# Design review of a minibinder against thioredoxin C-1

The target is thioredoxin C-1 from unclassified Caudoviricetes.

Target sequence: MKILKFYADWCGPCKALSNALAGIEGDLAERNVKLENINADDKDELAADFGVRGLPTTLIIAEDGETVLFRKPGMYSKEDLLAIIDELQKPK

Starting binder: SKKREKIIDKLVELVIKELKLKTKFRKGVYTPSGIATYTSEDGKYIITAWLEPPDDPNSKRKYEVYINDLELKKGKRISFDFYEFLVN

Modelled complex:
Amino acid sequence: MKILKFYADWCGPCKALSNALAGIEGDLAERNVKLENINADDKDELAADFGVRGLPTTLIIAEDGETVLFRKPGMYSKEDLLAIIDELQKPK
Amino acid sequence: SKKREKIIDKLVELVIKELKLKTKFRKGVYTPSGIATYTSEDGKYIITAWLEPPDDPNSKRKYEVYINDLELKKGKRISFDFYEFLVN
């Protein structure tokens, strides 16, 4: 499970989201989840491949590197993200 | 709140019906800030729904329902006026 967070340097809300997620690294490590911050200007093909149009946009990707388990444009809290991860990691 | 979650669940149900998505959906999580998730049993769709935070006290808030089509790798957003649900 991997989180892709798309941003750009010109994107004010993207900075606000990064600040809201400050210190999340320990919580993610406890869950064996990696977070990648992806500059959409540098990785425009990757953004297009995932259908990312607005910024910030957050995806959670399965182990196969392709299956989207979660997608949300815009803002959320650290607690929201952890709750979504915990739900996705529950046995079915 | 429980009232907000119920409204979101009803809006998601309406969107599923309007788009004629012929699969059952399973409710996932309702997060602390009120983000709801749904996954279709056929594995083709993820729905995320929330009440958009206000920009200021006079901003009209909207319930957002975002449908992610996993086969097409495309999302569709449908919005509903927040104040329509405060009255009834």

All structures and binding outcomes here are computed predictions, not measurements.

1. G28E replaces a glycine in the binder's first strand that grazes target Glu87. The predicted effect on binding is strongly unfavorable. The candidate has no reliable bound pose, perhaps because this spot has little room for a side chain, and an acid would also repel Glu87.

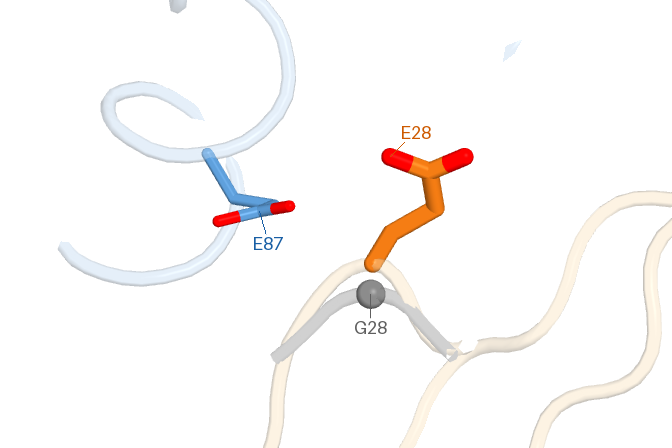
G28E overlaid on the parent's pose near target Glu87, with the old side chain gray, the new one orange and target residues blue. Here and below, any dashes link polar atoms that lie close in one sampled model; the description keeps to bonds found in a majority of the models.

2. R26K changes a first-strand arginine lying near the similarly charged target Lys92. Versus the parent sequence, the candidate is predicted to bind about equally well. The lysine just brushes Lys92 and preserves the positive charge, which may explain the tie. Binder Arg26 stays.

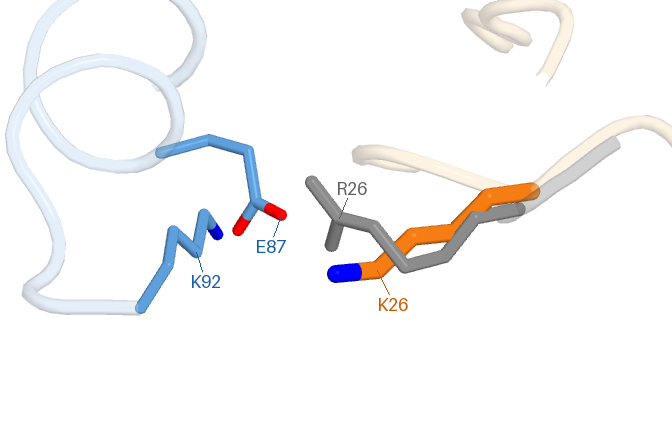
R26K with target Glu87 and Lys92.

3. T31Y/I46M alters binder Thr31, which hydrogen-bonds to target Asp80 and packs against it and Ile84, and third-strand Ile46, which rests on target Leu69. After these changes, the binder is expected to bind far more loosely. No dependable pose emerges. Tyrosine could crowd the target helix and methionine could loosen the packing, but their effects cannot be separated.

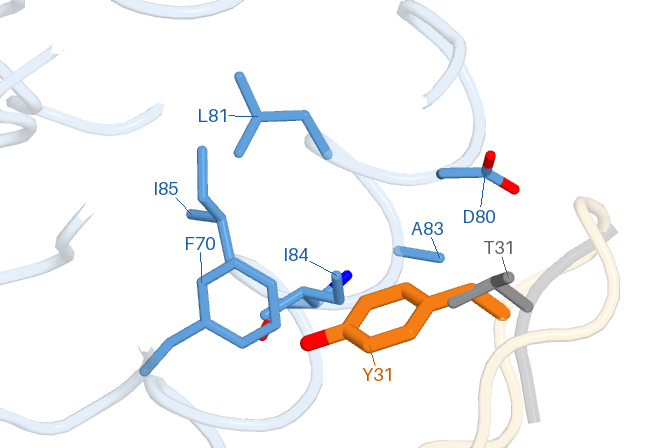
T31Y overlaid on the parent's pose, with target Phe70, Asp80, Ala83 and Ile84 among the residues drawn.

4. K27L replaces a first-strand lysine with no lasting target contact. The change is roughly neutral for predicted binding. Leucine makes no lasting contact either, so the side chain probably lies outside the interface. The parent sequence is retained.

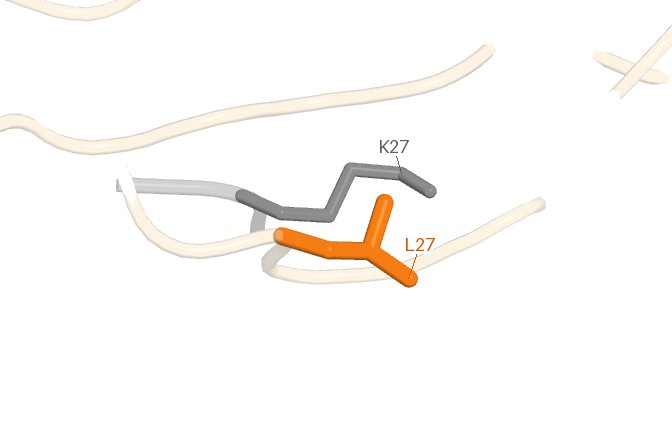
K27L, with no target residue close enough to draw.

5. K27Y/T37L changes that same lysine and second-strand Thr37, which packs against target Phe70. Following these changes, predicted binding is enhanced, and the candidate becomes the parent sequence. Binder Tyr27 stays clear of the target, while Leu37 meets target Ile84 and Leu88. Binder Thr48 now contacts target Phe70, giving up target Lys72 and a hydrogen bond to the Arg71 backbone. Binder Leu70 gains target Thr67 and Leu69, and binder Val29 loses target Ile84. Leucine plausibly suits this nonpolar patch better than threonine, though neither change is tested alone.

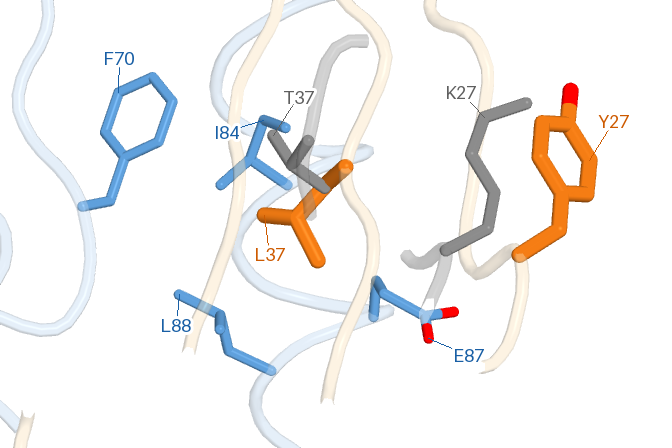
K27Y/T37L with target Phe70, Ile84, Glu87 and Leu88.

6. G28A/S33A alters binder Gly28, beside target Glu87, and loop residue Ser33, which hydrogen-bonds to target Asp80 through both backbone and side chain. The pair greatly weakens modelled binding. Binder Ala28 presses against Glu87, Ala33 keeps only the backbone bond, and binder Leu70 loses target Leu69. The missing hydroxyl, crowding at position 28, or both could be responsible.

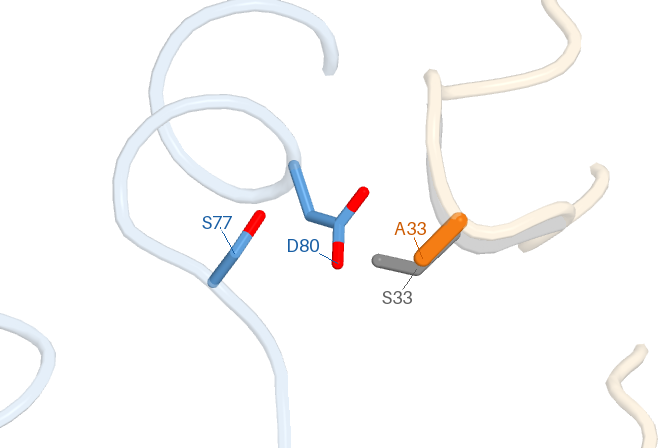
S33A with target Ser77 and Asp80.

7. L70F changes the binder loop leucine that packs against target Thr67 and Leu69. The prediction is strongly unfavorable. Phenylalanine reaches the same partners, but binder Lys73 loses a salt bridge to target Asp64. The rigid ring may displace the loop, although the contacts hardly explain so large a drop.

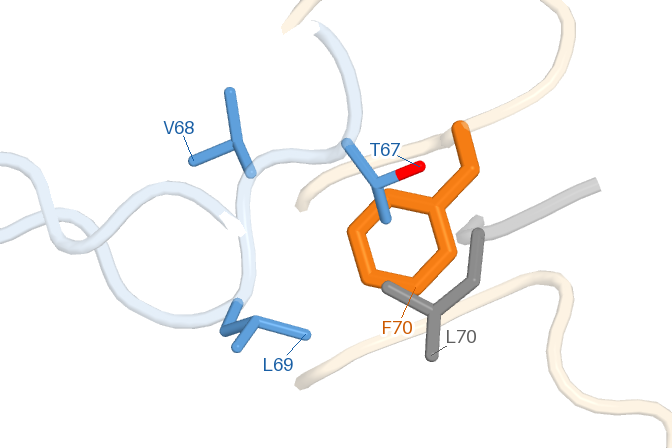
L70F with target Thr67, Val68 and Leu69.

8. L70V shortens the same leucine lying against target Thr67 and Leu69. Versus the parent sequence, it is predicted to bind worse. Valine keeps only Thr67; binder Thr48 also loses target Phe70, and binder Lys73 its bridge to target Asp64. With the phenylalanine result, this suggests that leucine's reach and shape matter beyond its being nonpolar.

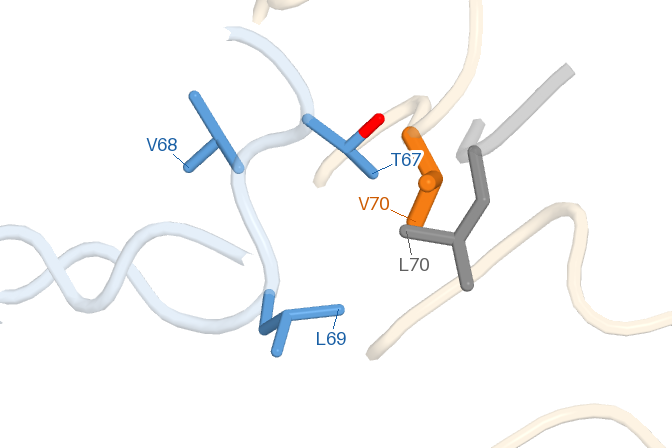
L70V with target Thr67, Val68 and Leu69.

9. G28R/K73L replaces binder Gly28, next to target Glu87, and loop residue Lys73, which forms salt bridges with target Asp64 and Glu66. The resulting binder is expected to bind much more loosely. Its placement on the target is unresolved. Leucine cannot make those bridges, so arginine may not be solely responsible. Still, acidic, small and basic replacements for Gly28 all appear in much poorer candidates, suggesting a need for glycine's size or backbone freedom.

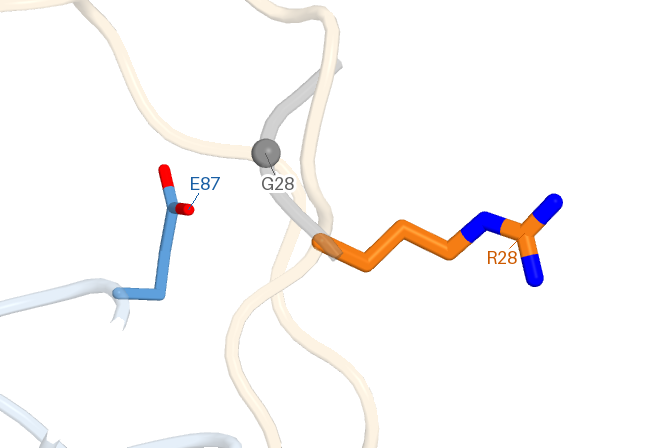
G28R overlaid on the parent's pose near target Glu87.

10. I35F changes a second-strand isoleucine packed against target Lys72 and Asp80. The change badly hurts predicted binding. Phenylalanine keeps both partners and adds target Phe70, Tyr76 and Ile84. Touching more residues need not mean fitting better, and the ring may be too bulky here.

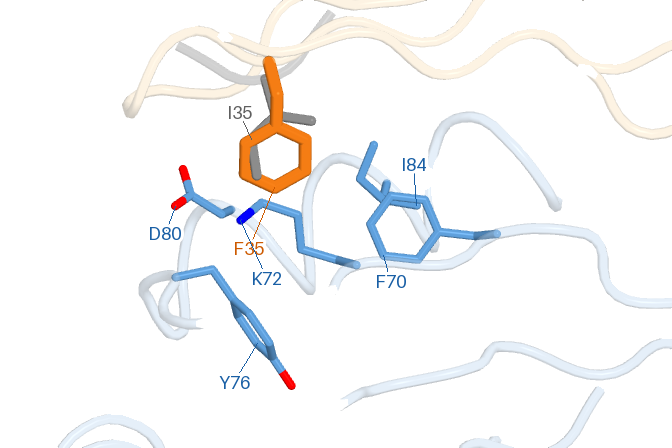
I35F with target Phe70, Lys72, Tyr76, Asp80 and Ile84.

11. L37F enlarges the binder leucine resting on target Ile84 and Leu88. Following the change, computed binding is sharply reduced. The ring adds contacts with target Phe70 and Glu87, yet may wedge the surfaces apart. This patch seems to prefer a medium-sized aliphatic side chain.

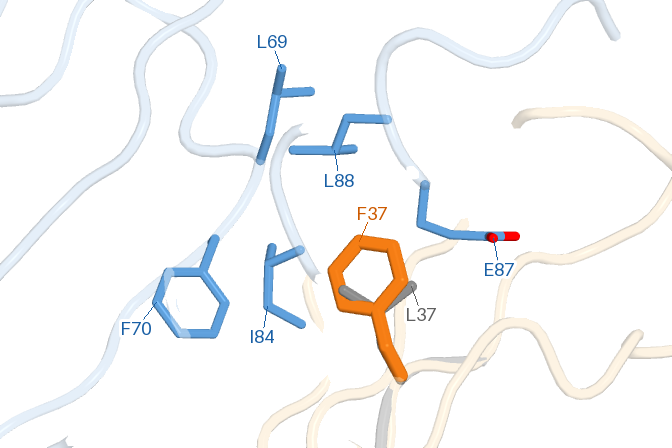
L37F with target Leu69, Phe70, Ile84, Glu87 and Leu88.

12. T31N/L70M changes binder Thr31, which hydrogen-bonds to target Asp80 beside Ile84, and binder Leu70, which contacts target Thr67 and Leu69. The pair markedly weakens predicted binding. No trustworthy pose results. Asparagine lacks threonine's methyl group and methionine lacks leucine's branch, so either could spoil a close fit.

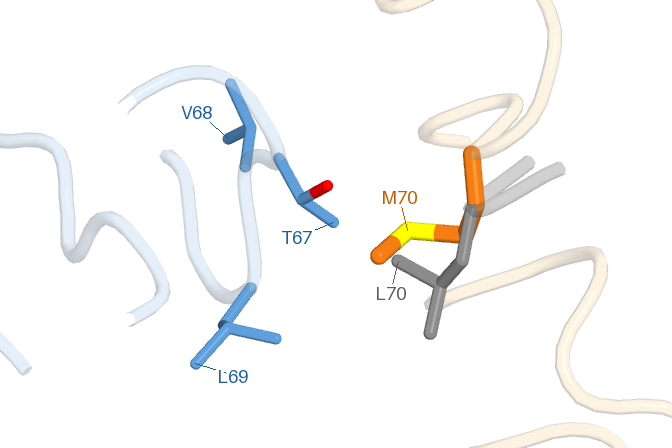
L70M with target Thr67, Val68 and Leu69.

13. I46V trims the binder isoleucine that packs against target Leu69. The modelled effect is unfavorable. Valine only skims Leu69, and binder Lys73 loses its bridge to target Asp64. Isoleucine's extra carbon probably helps fill the space against the target strand.

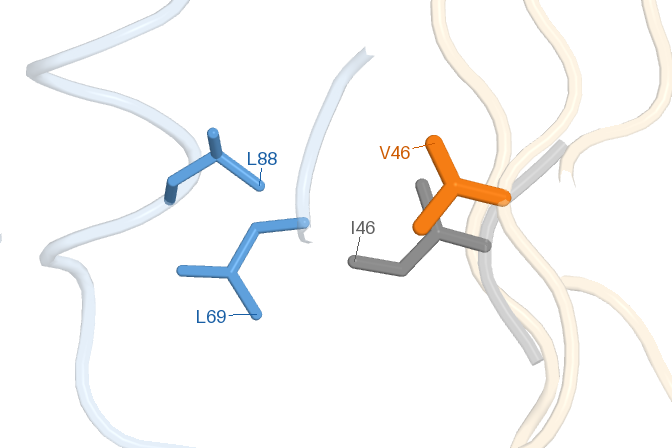
I46V with target Leu69 and Leu88.

14. E71N neutralizes a binder loop glutamate with no persistent target contact. Versus the parent sequence, the candidate is predicted to bind better, and it becomes the new parent. Asn71 makes no persistent contact either, but binder Lys74 now packs against target Asp49 and Phe50 and forms a backbone-to-backbone hydrogen bond with target Glu66. The benefit appears indirect: removing a negative charge may help the loop settle against this acidic region.

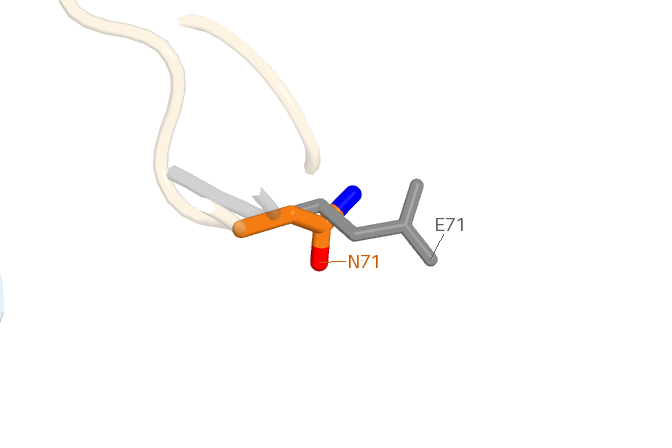
E71N, with no target residue close enough to draw.

15. I46V/L70E alters two binder residues that pack against target Leu69, with Leu70 also touching target Thr67. After these changes, the binder is expected to bind far more loosely. Binder Val46 retains Leu69, but Glu70 merely grazes Thr67. Binder Asn68 gains target Val68, while binder Glu52, Tyr66 and Lys74 lose contacts with target Lys72, Pro73 and Asp49, respectively. A carboxylate probably suits this packing site poorly, though I46V alone already lowers predicted binding in the previous parent.

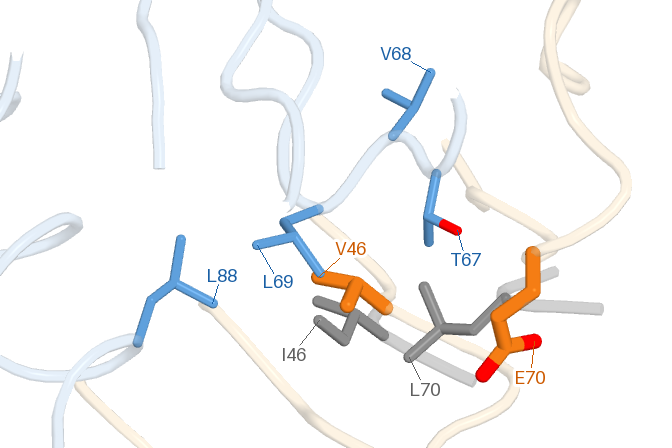
I46V/L70E with target Thr67, Val68, Leu69 and Leu88.

16. K74E reverses the charge of the binder loop lysine that packs against target Asp49 and Phe50 and bonds to the Glu66 backbone. The change severely hurts predicted binding. Glutamate loses all those contacts and only brushes target Gly51 and Arg71, while the salt bridge from binder Glu52 to target Lys72 disappears. Repulsion from the target's nearby acids may push the loop away.

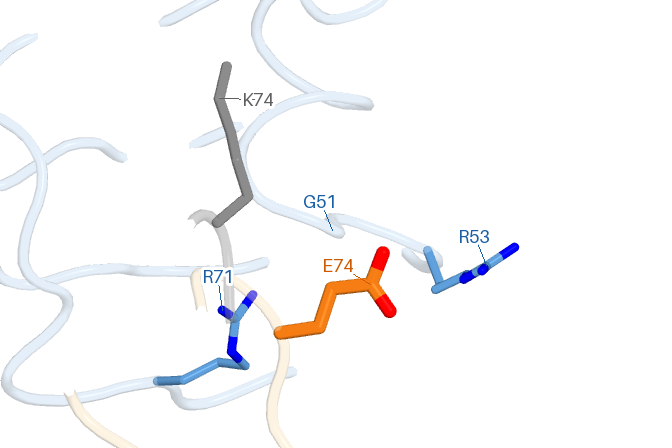
K74E with target Gly51, Arg53 and Arg71, the parent binder overlaid on the new pose.

17. L70V again shortens the binder leucine against target Thr67 and Leu69, now with Asn71 beside it. Following the change, predicted binding is greatly reduced. Valine again misses Leu69; binder Thr31 loses target Ala83, and binder Glu52 its bridge to target Lys72. Valine appears too short in both backgrounds.

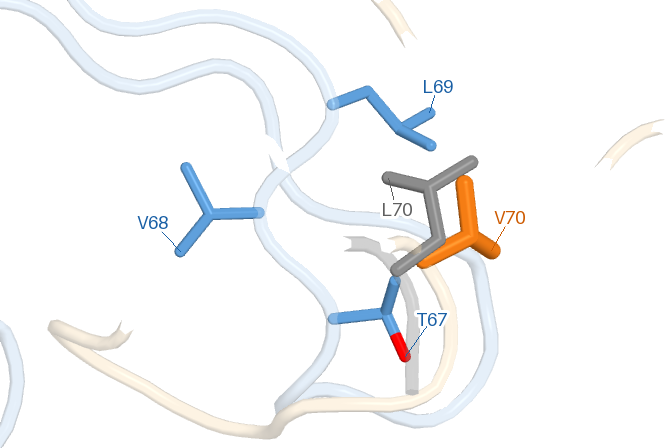
L70V in the Asn71 background, with target Thr67, Val68 and Leu69.

The best design is candidate 14, carrying K27Y/T37L/E71N. It is predicted to bind far better than the starting binder, with a confidently modelled interface.

Final binder: SKKREKIIDKLVELVIKELKLKTKFRYGVYTPSGIALYTSEDGKYIITAWLEPPDDPNSKRKYEVYINDLNLKKGKRISFDFYEFLVN

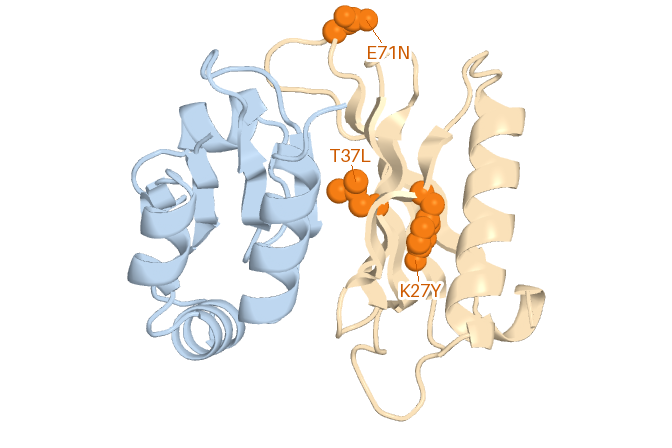
The final complex, with the target pale blue, the binder pale orange and the K27Y/T37L/E71N side chains as orange spheres.

Against this target, the predictions favor closely fitted aliphatic side chains: binder Ile35 against target Lys72 and Asp80, Leu37 against target Ile84 and Leu88, and Ile46 and Leu70 against target Leu69. They disfavor phenylalanine at binder positions 35, 37 and 70, and valine at 46 and 70.

Along the target helix, they favor keeping binder Gly28 beside Glu87, and the small hydroxyl side chains of binder Thr31 and Ser33 on Asp80, although those two are only changed in combinations. In the binder loop, they favor neutral Asn71 and positive Lys74, and disfavor glutamate at 70, 71 or 74.

The final model also places binder Trp50 and Tyr66 on target Pro73 and forms salt bridges from binder Arg26 to target Glu87 and binder Glu52 to target Lys72. Of these, only Arg26 is varied, and lysine does about as well in the starting binder. Overall, the predictions favor matching shape and local charge over adding bulk.